Researcher: The target is a helix-turn-helix DNA binding protein, or possibly one domain of it. Its sequence is: MAENMHTHAARDDGEDLLTTTEAASLVRISRSTLFRAVEAGKITPLRTPGGHFRFRRSDVLAMLKVGA

The starting minibinder is: PEIDEAEFDELVAEIRAEVEARGMSPREARRAYRRIARRLARRPGVPDALRSFLLSAAEEGDEEFLEEAREQAARGGISLRTIRRIARRALRQ

A model of the two together, with the target as the first chain:
């Protein structure tokens, strides 16, 4: 039996959606810096029906891999 | 048009002084800040991403949206006069 790398099991968690404040705090940047990342297309937020940003935790943490 | 940092600091001080002078509770102050951010977000011509950011900042009901308002004023996106007018109206409600 071969373990196959095409399955991304580490990405199947039930993921909380973070507010802009929570996302910025997670990676220790300002909300304005996070907004700059959204403008640059470095992260794509979800939006509530009211128009508020929400961020997948995995997407936010992925930004750290570029800088870390 | 570029803004004077001292003029923006005076605007922030004016906002804080009005909150204090009106004896606003923390909840009332949060509502006022939310109104300011929401009105900025709903101005004609505001890009969707900026609108969503300002609405998201309004969820906190704090002064942190003012950092982006400063940036927009410095880039000519929203004039300081407009920010001051919006803040005065929001604080008097």
């Amino acid at each position: 039996m071969a373990e196959n790398m095409h399955t991304h099991a580490a990405r199947d968690d039930g993921e909380d959606l973070l507010t802009t404040t929570e996302a910025a705090s997670l990676v220790r940047i300002s909300r304005s810096t996070l907004f700059r990342a959204v403008e640059a297309g470095k992260i794509t937020p979800l939006r509530t029906p009211g128009g508020h940003f929400r961020f997948r935790r995995s997407d936010v943490l992925a930004m750290l891999k570029v800088g870390a | 048009p570029e803004i004077d940092e001292a003029e923006f600091d005076e605007l922030v001080a004016e906002i804080r002084a009005e909150v204090e002078a009106r004896g606003m509770s923390p909840r009332e102050a949060r509502r006022a800040y939310r109104r300011i951010a929401r009105r900025l977000a709903r101005r004609p011509g505001v890009p969707d991403a900026l609108r969503s950011f300002l609405l998201s900042a309004a969820e906190e009901g704090d002064e942190e949206f003012l950092e982006e308002a400063r940036e927009q004023a410095a880039r000519g996106g929203i004039s300081l006069r407009t920010i001051r007018r919006i803040a005065r109206r929001a604080l008097r409600q």

What is the site like?

Modeller: It spans target helices and strands, mixing arginines with exposed phenylalanines, and faces binder helices 3 and 4. All structures and binding outcomes here are predictions, with no measurements behind them.

Researcher: In binder helix 3, L55 rests on target G51 and E60 hydrogen-bonds to target T21. Is L55→K with E60→L predicted to be deleterious?

Modeller: Yes, strongly. The candidate cannot be placed reliably. Leucine cannot make E60's hydrogen bond, though either edit could be responsible.

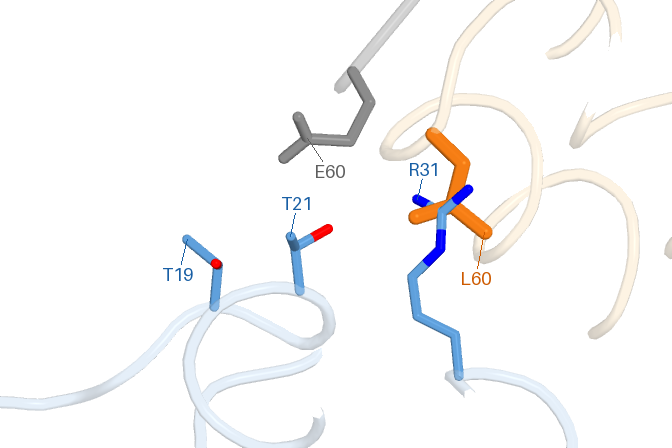
E60→L overlaid on the baseline pose, with the old side chain gray, the new one orange and target T19, T21 and R31 blue. In every panel, a dashed line is a polar contact in that particular model; the discussion ignores those that don't recur across predictions.

Researcher: S52 hydrogen-bonds to target R47 and the G51 backbone. In helix 4, E64 pairs with target R31, while Q72 has no steady partner. What affinity change is expected for S52→A, E64→Q and Q72→E?

Modeller: A decrease, with an uncertain pose. Removing the serine hydroxyl and the charge facing target R31 plausibly contributes.

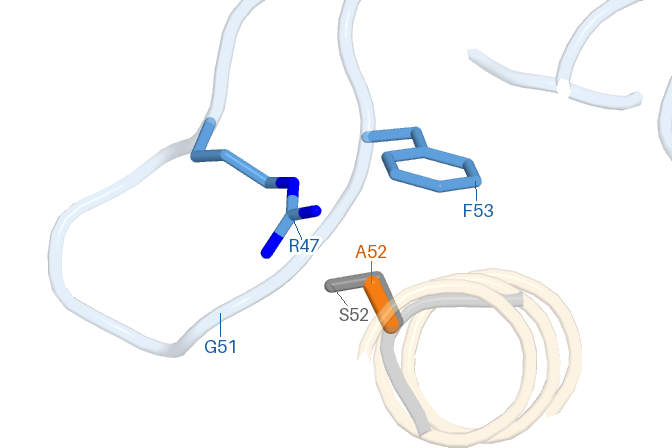
S52→A beside target R47, G51 and F53.

Researcher: Binder F53 nestles among target T20, R31, S32, F35 and F53; L55 and E60 meet target G51 and T21. Claim: F53→K, L55→E and E60→R together beat the baseline. Agree or disagree?

Modeller: Disagree; predicted binding is far worse. No dependable pose emerges, perhaps because a central ring is lost and positive charges approach an arginine-rich surface.

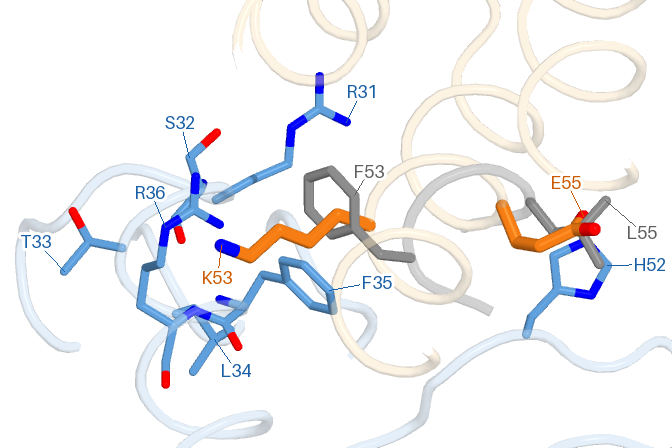
F53→K and L55→E overlaid on the baseline pose, near target R31, F35 and H52.

Researcher: D48 in helix 3 grazes target R47, and E71 in helix 4 forms a salt bridge with target R36. What is the expected outcome of D48→S with E71→Q?

Modeller: Probably improved binding, and this becomes the baseline. S48 hydrogen-bonds to target R47, while Q71 lies against target R36. The new bond may outweigh the lost bridge, but neither edit is isolated.

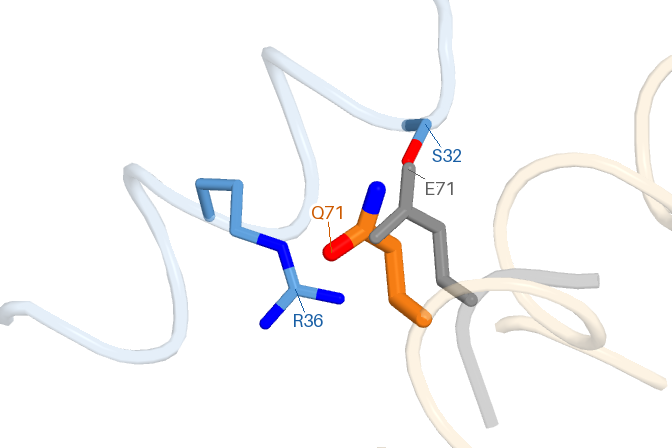
E71→Q beside target S32 and R36.

Researcher: E59 touches target H52 and pairs with R54. E67 and E68 meet target S32, and E68 also reaches target F35 and R36, close to E39. Are E59→M, E67→D and E68→Q deleterious?

Modeller: Yes, severely so in the prediction, which leaves the pose unresolved. Giving up salt bridges to target R54 and R36 is a likely cause.

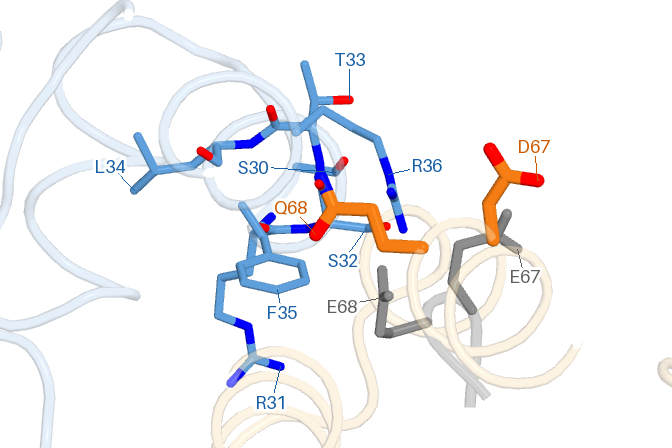
E68→Q and E67→D overlaid on the baseline pose, near target S32, F35 and R36.

Researcher: I15 in helix 1, and Q72 and G76 in helix 4, lack steady target contacts. What affinity change is expected for I15→V, Q72→E and G76→K?

Modeller: A large increase, so all three join the baseline. E72 hydrogen-bonds to target S32 and pairs with R36, K76 pairs with target E39, and both lean on target F35. V15 makes no steady contact. Elsewhere, contacts shift, with binder F65 reaching target T20. Matching charges probably help, although Q72→E also appeared in a losing candidate, so its context seems to matter.

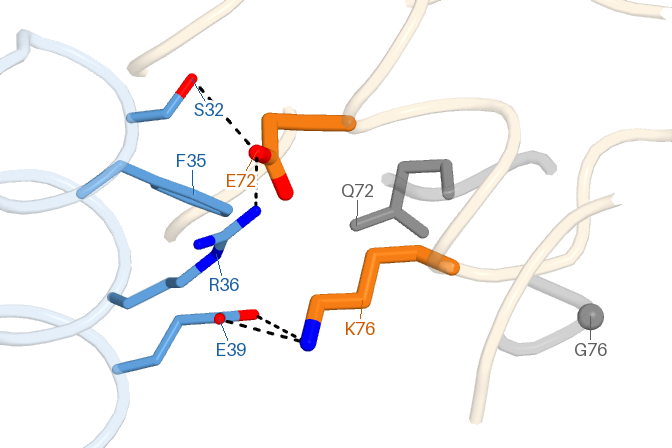
Q72→E and G76→K near target S32, F35, R36 and E39, with the old binder overlaid on the new pose.

Researcher: L50 in helix 3 touches target F35, and E60 now hydrogen-bonds to target T21 and the T20 backbone. Claim: L50→Y with E60→H binds better. Agree or disagree?

Modeller: Disagree; it is predicted to bind far worse, with no settled placement. Tyrosine may crowd target F35, and histidine may miss glutamate's hydrogen bonds.

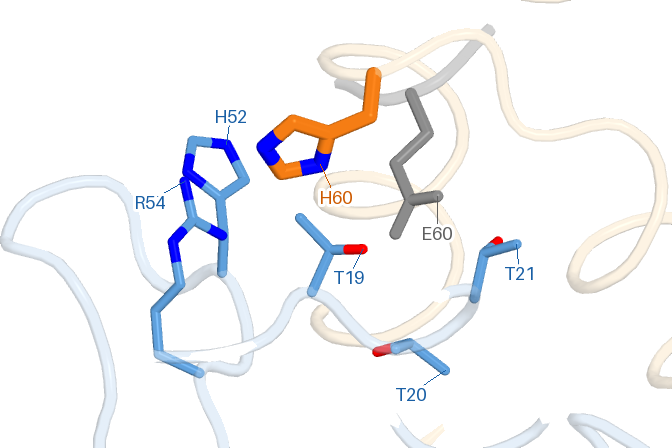
E60→H overlaid on the baseline pose, near target T19, T20 and T21.

Researcher: S48 bonds to target R47, binder F53 contacts target R31, F35 and F53, and E72 engages target S32, F35 and R36. What is the expected outcome of S48→D, F53→Y and E72→P?

Modeller: Probably much diminished binding. D48 only brushes target R47, Y53 trades target F53 for S32, and P72 keeps only target F35. R75 gains a bridge to target E39, but E59 loses its bridge and F65 its packing. Proline may also distort helix 4.

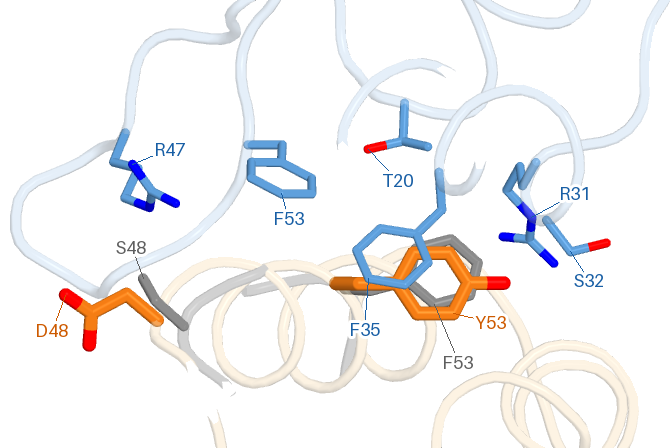
F53→Y and S48→D beside target R31, F35, R47 and F53.

Researcher: In helix 4, F65 lies against target T20 and R31, and R75 sits near the like-charged target R36. Is F65→Y with R75→D deleterious?

Modeller: Yes, the predicted loss is large. Yet Y65 keeps the same partners and D75 pairs with target R36. E64 loses its bridge to target R31, but the contacts do not readily explain so large a drop.

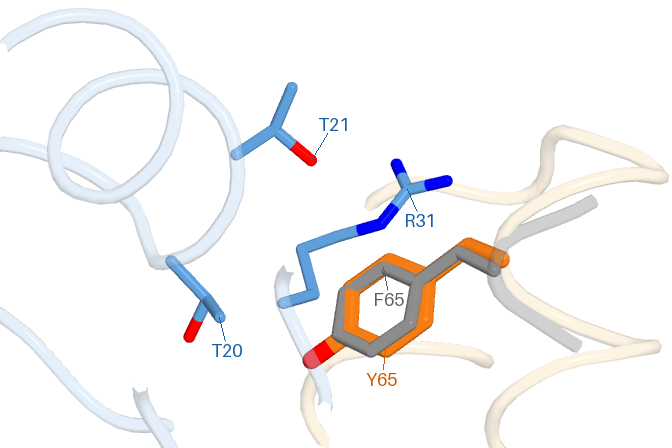
F65→Y beside target T20, T21 and R31.

Researcher: A49 in helix 3 skims target F35, V38, E39, R47 and F53. F65 meets target T20 and R31, and E72 pairs with target R36. What affinity change is expected for A49→L, F65→Y and E72→R?

Modeller: A large decrease, without a trustworthy pose. Leucine may not fit, and arginine would probably repel target R36.

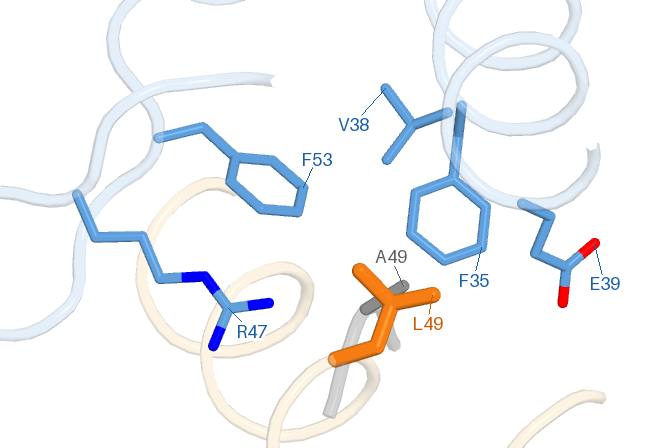
A49→L among target F35, V38, E39, R47 and F53.

Researcher: S52 bonds to target R47 and G51, and E60 to target T20 and T21. Claim: S52→R with E60→D binds better than the baseline. Agree or disagree?

Modeller: Disagree; modelled binding is far worse. R52 puts positive charge against target R47, which loses its bond to binder S48. The shorter D60 keeps target T21 but misses the T20 backbone, and E64's salt bridge goes too. Repulsion and reduced reach may both matter.

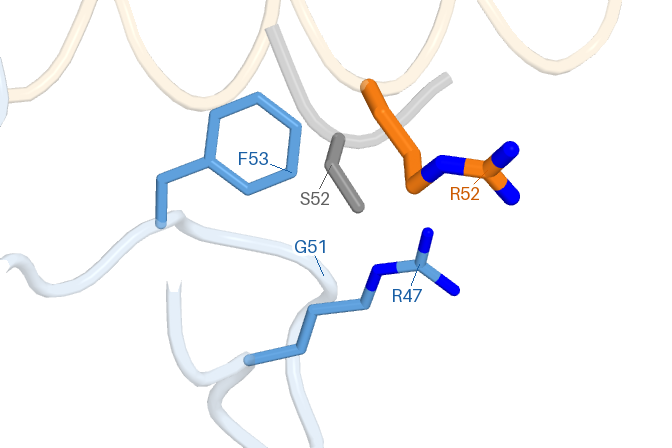
S52→R beside target R47, G51 and F53.

Researcher: S56 in helix 3 hydrogen-bonds to the target F53 backbone, and E72 engages target S32, F35 and R36. What is the expected outcome of S56→A with E72→W?

Modeller: Probably much weaker binding, and the arrangement is unclear. Alanine lacks the hydroxyl and tryptophan the charge, so both helices may lose polar anchors.

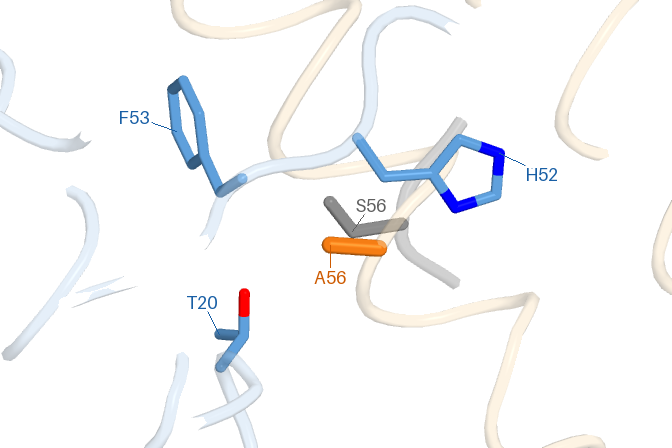
S56→A beside target T20, H52 and F53.

Researcher: S56 has that backbone bond, while K76 touches target F35 and pairs with E39. Is S56→D with K76→Q deleterious?

Modeller: Yes, heavily, by prediction. D56 bonds to target T20 and pairs with R54, but the backbone bonds from binder positions 56 and 60 vanish. Q76 has no steady partner, though R75 picks up target E39. The new contacts apparently cannot replace the old.

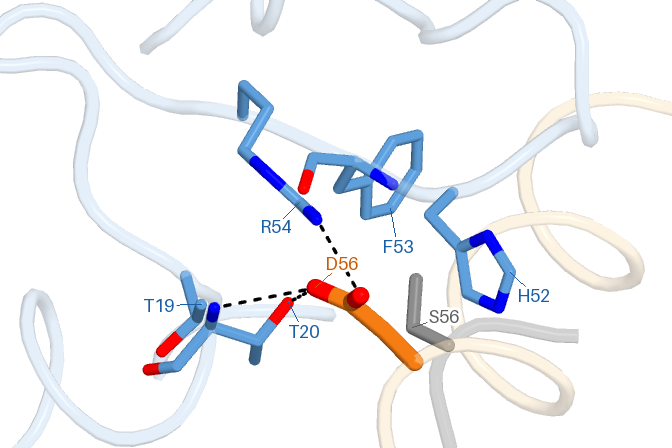
S56→D beside target T20, H52, F53 and R54.

Researcher: A49 lightly contacts the patch around target V38, and E60 bonds to target T20 and T21. What affinity change is expected for A49→L with E60→L?

Modeller: A steep decrease, with no reliable geometry. Crowding at 49 or lost hydrogen bonds at 60 could account for it.

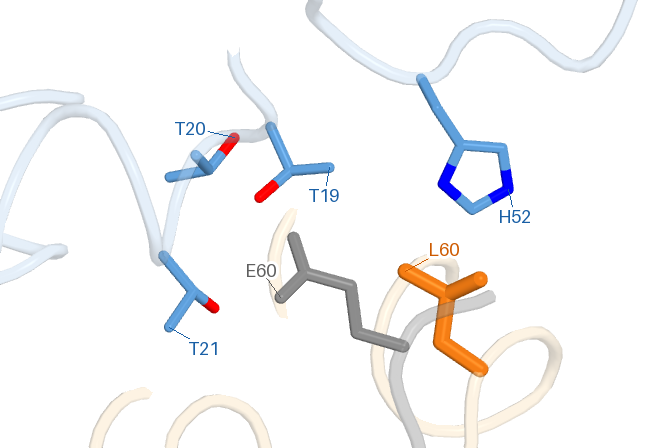
E60→L beside target T19, T20, T21 and H52.

Researcher: A49 borders that same patch, and F65 rests on target T20 and R31. Claim: A49→V with F65→H is a better binder. Agree or disagree?

Modeller: Disagree; computed binding is far worse and the placement doubtful. Even valine may be too bulky at 49, and it favors helices less than alanine. Histidine, like tyrosine, may be too polar at 65.

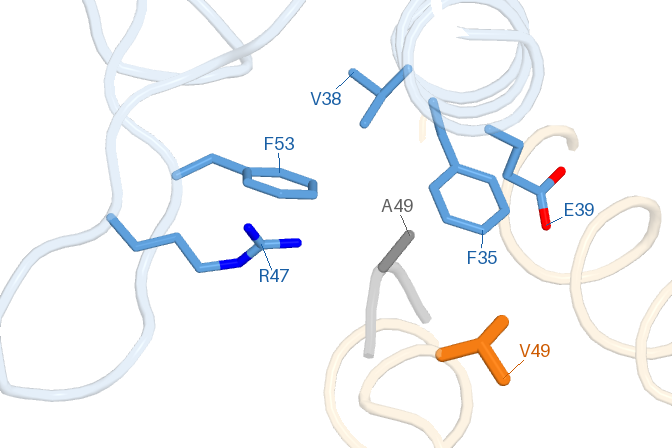
A49→V overlaid on the baseline pose, near target F35, V38 and R47.

Researcher: S52 bonds to target R47 and G51, and E68 now pairs with target R31. What is the expected outcome of S52→E with E68→S?

Modeller: Probably greatly diminished binding, with no clear pose. Glutamate complements target R47 in charge but may be too long here, while S68 cannot form a salt bridge.

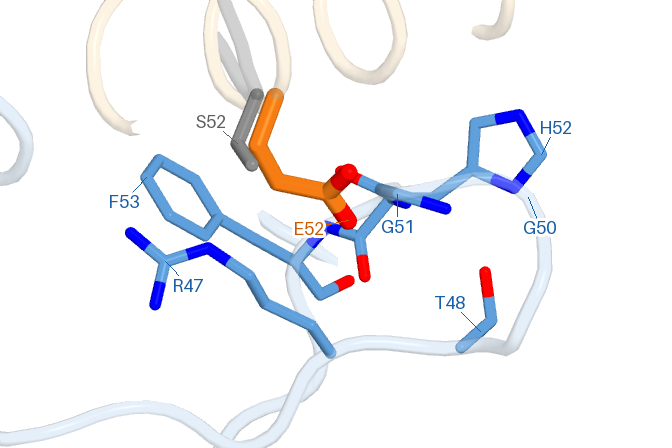
S52→E overlaid on the baseline pose, near target R47, G51 and F53.

Researcher: E59 pairs with target R54, loop residue D62 pairs with target R31, and R75 lies near target R36. Are E59→F, D62→E and R75→H deleterious?

Modeller: Yes, predicted binding falls sharply, and the contacts cannot be assigned. As in the candidate with methionine at 59, losing the acid facing target R54 is a plausible cause.

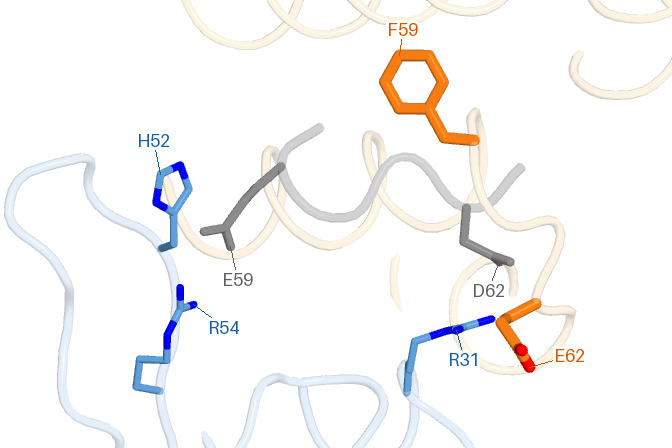
D62→E and E59→F overlaid on the baseline pose, near target R31, H52 and R54.

Researcher: Which design is best overall?

Modeller: The one carrying I15→V, D48→S, E71→Q, Q72→E and G76→K. It is predicted to bind far better than the start, with a confidently modelled interface: PEIDEAEFDELVAEVRAEVEARGMSPREARRAYRRIARRLARRPGVPSALRSFLLSAAEEGDEEFLEEARQEAARKGISLRTIRRIARRALRQ

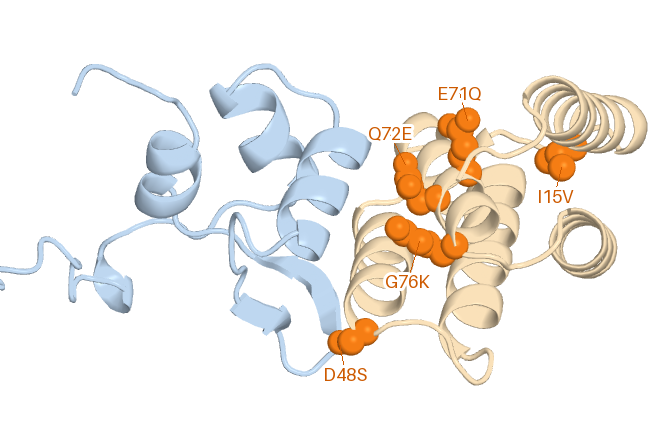
The final complex, with the target pale blue, the binder pale orange and side chains that differ from the start as orange spheres.

Researcher: What does this target want from a binder?

Modeller: The predictions favor small residues along helix 3: alanine at 49, and serines at 48, 52 and 56 to bond with target R47 and the strand backbone. Hydrophobic L50, F53, L55 and F65 on the binder cover target F35, F53, G51 and T20, while E60 reaches target T20 and T21.

They also favor complementary charges: E59 for target R54; D62, E64 and E68 for target R31; E72 for target R36; and K76 for target E39. They disfavor bulk at 49, 52 and 56, more polar replacements at 50, 53 and 65, and removing the charges at 59, 60, 72 and 76. Every candidate combines edits, so these preferences for single positions remain inferences.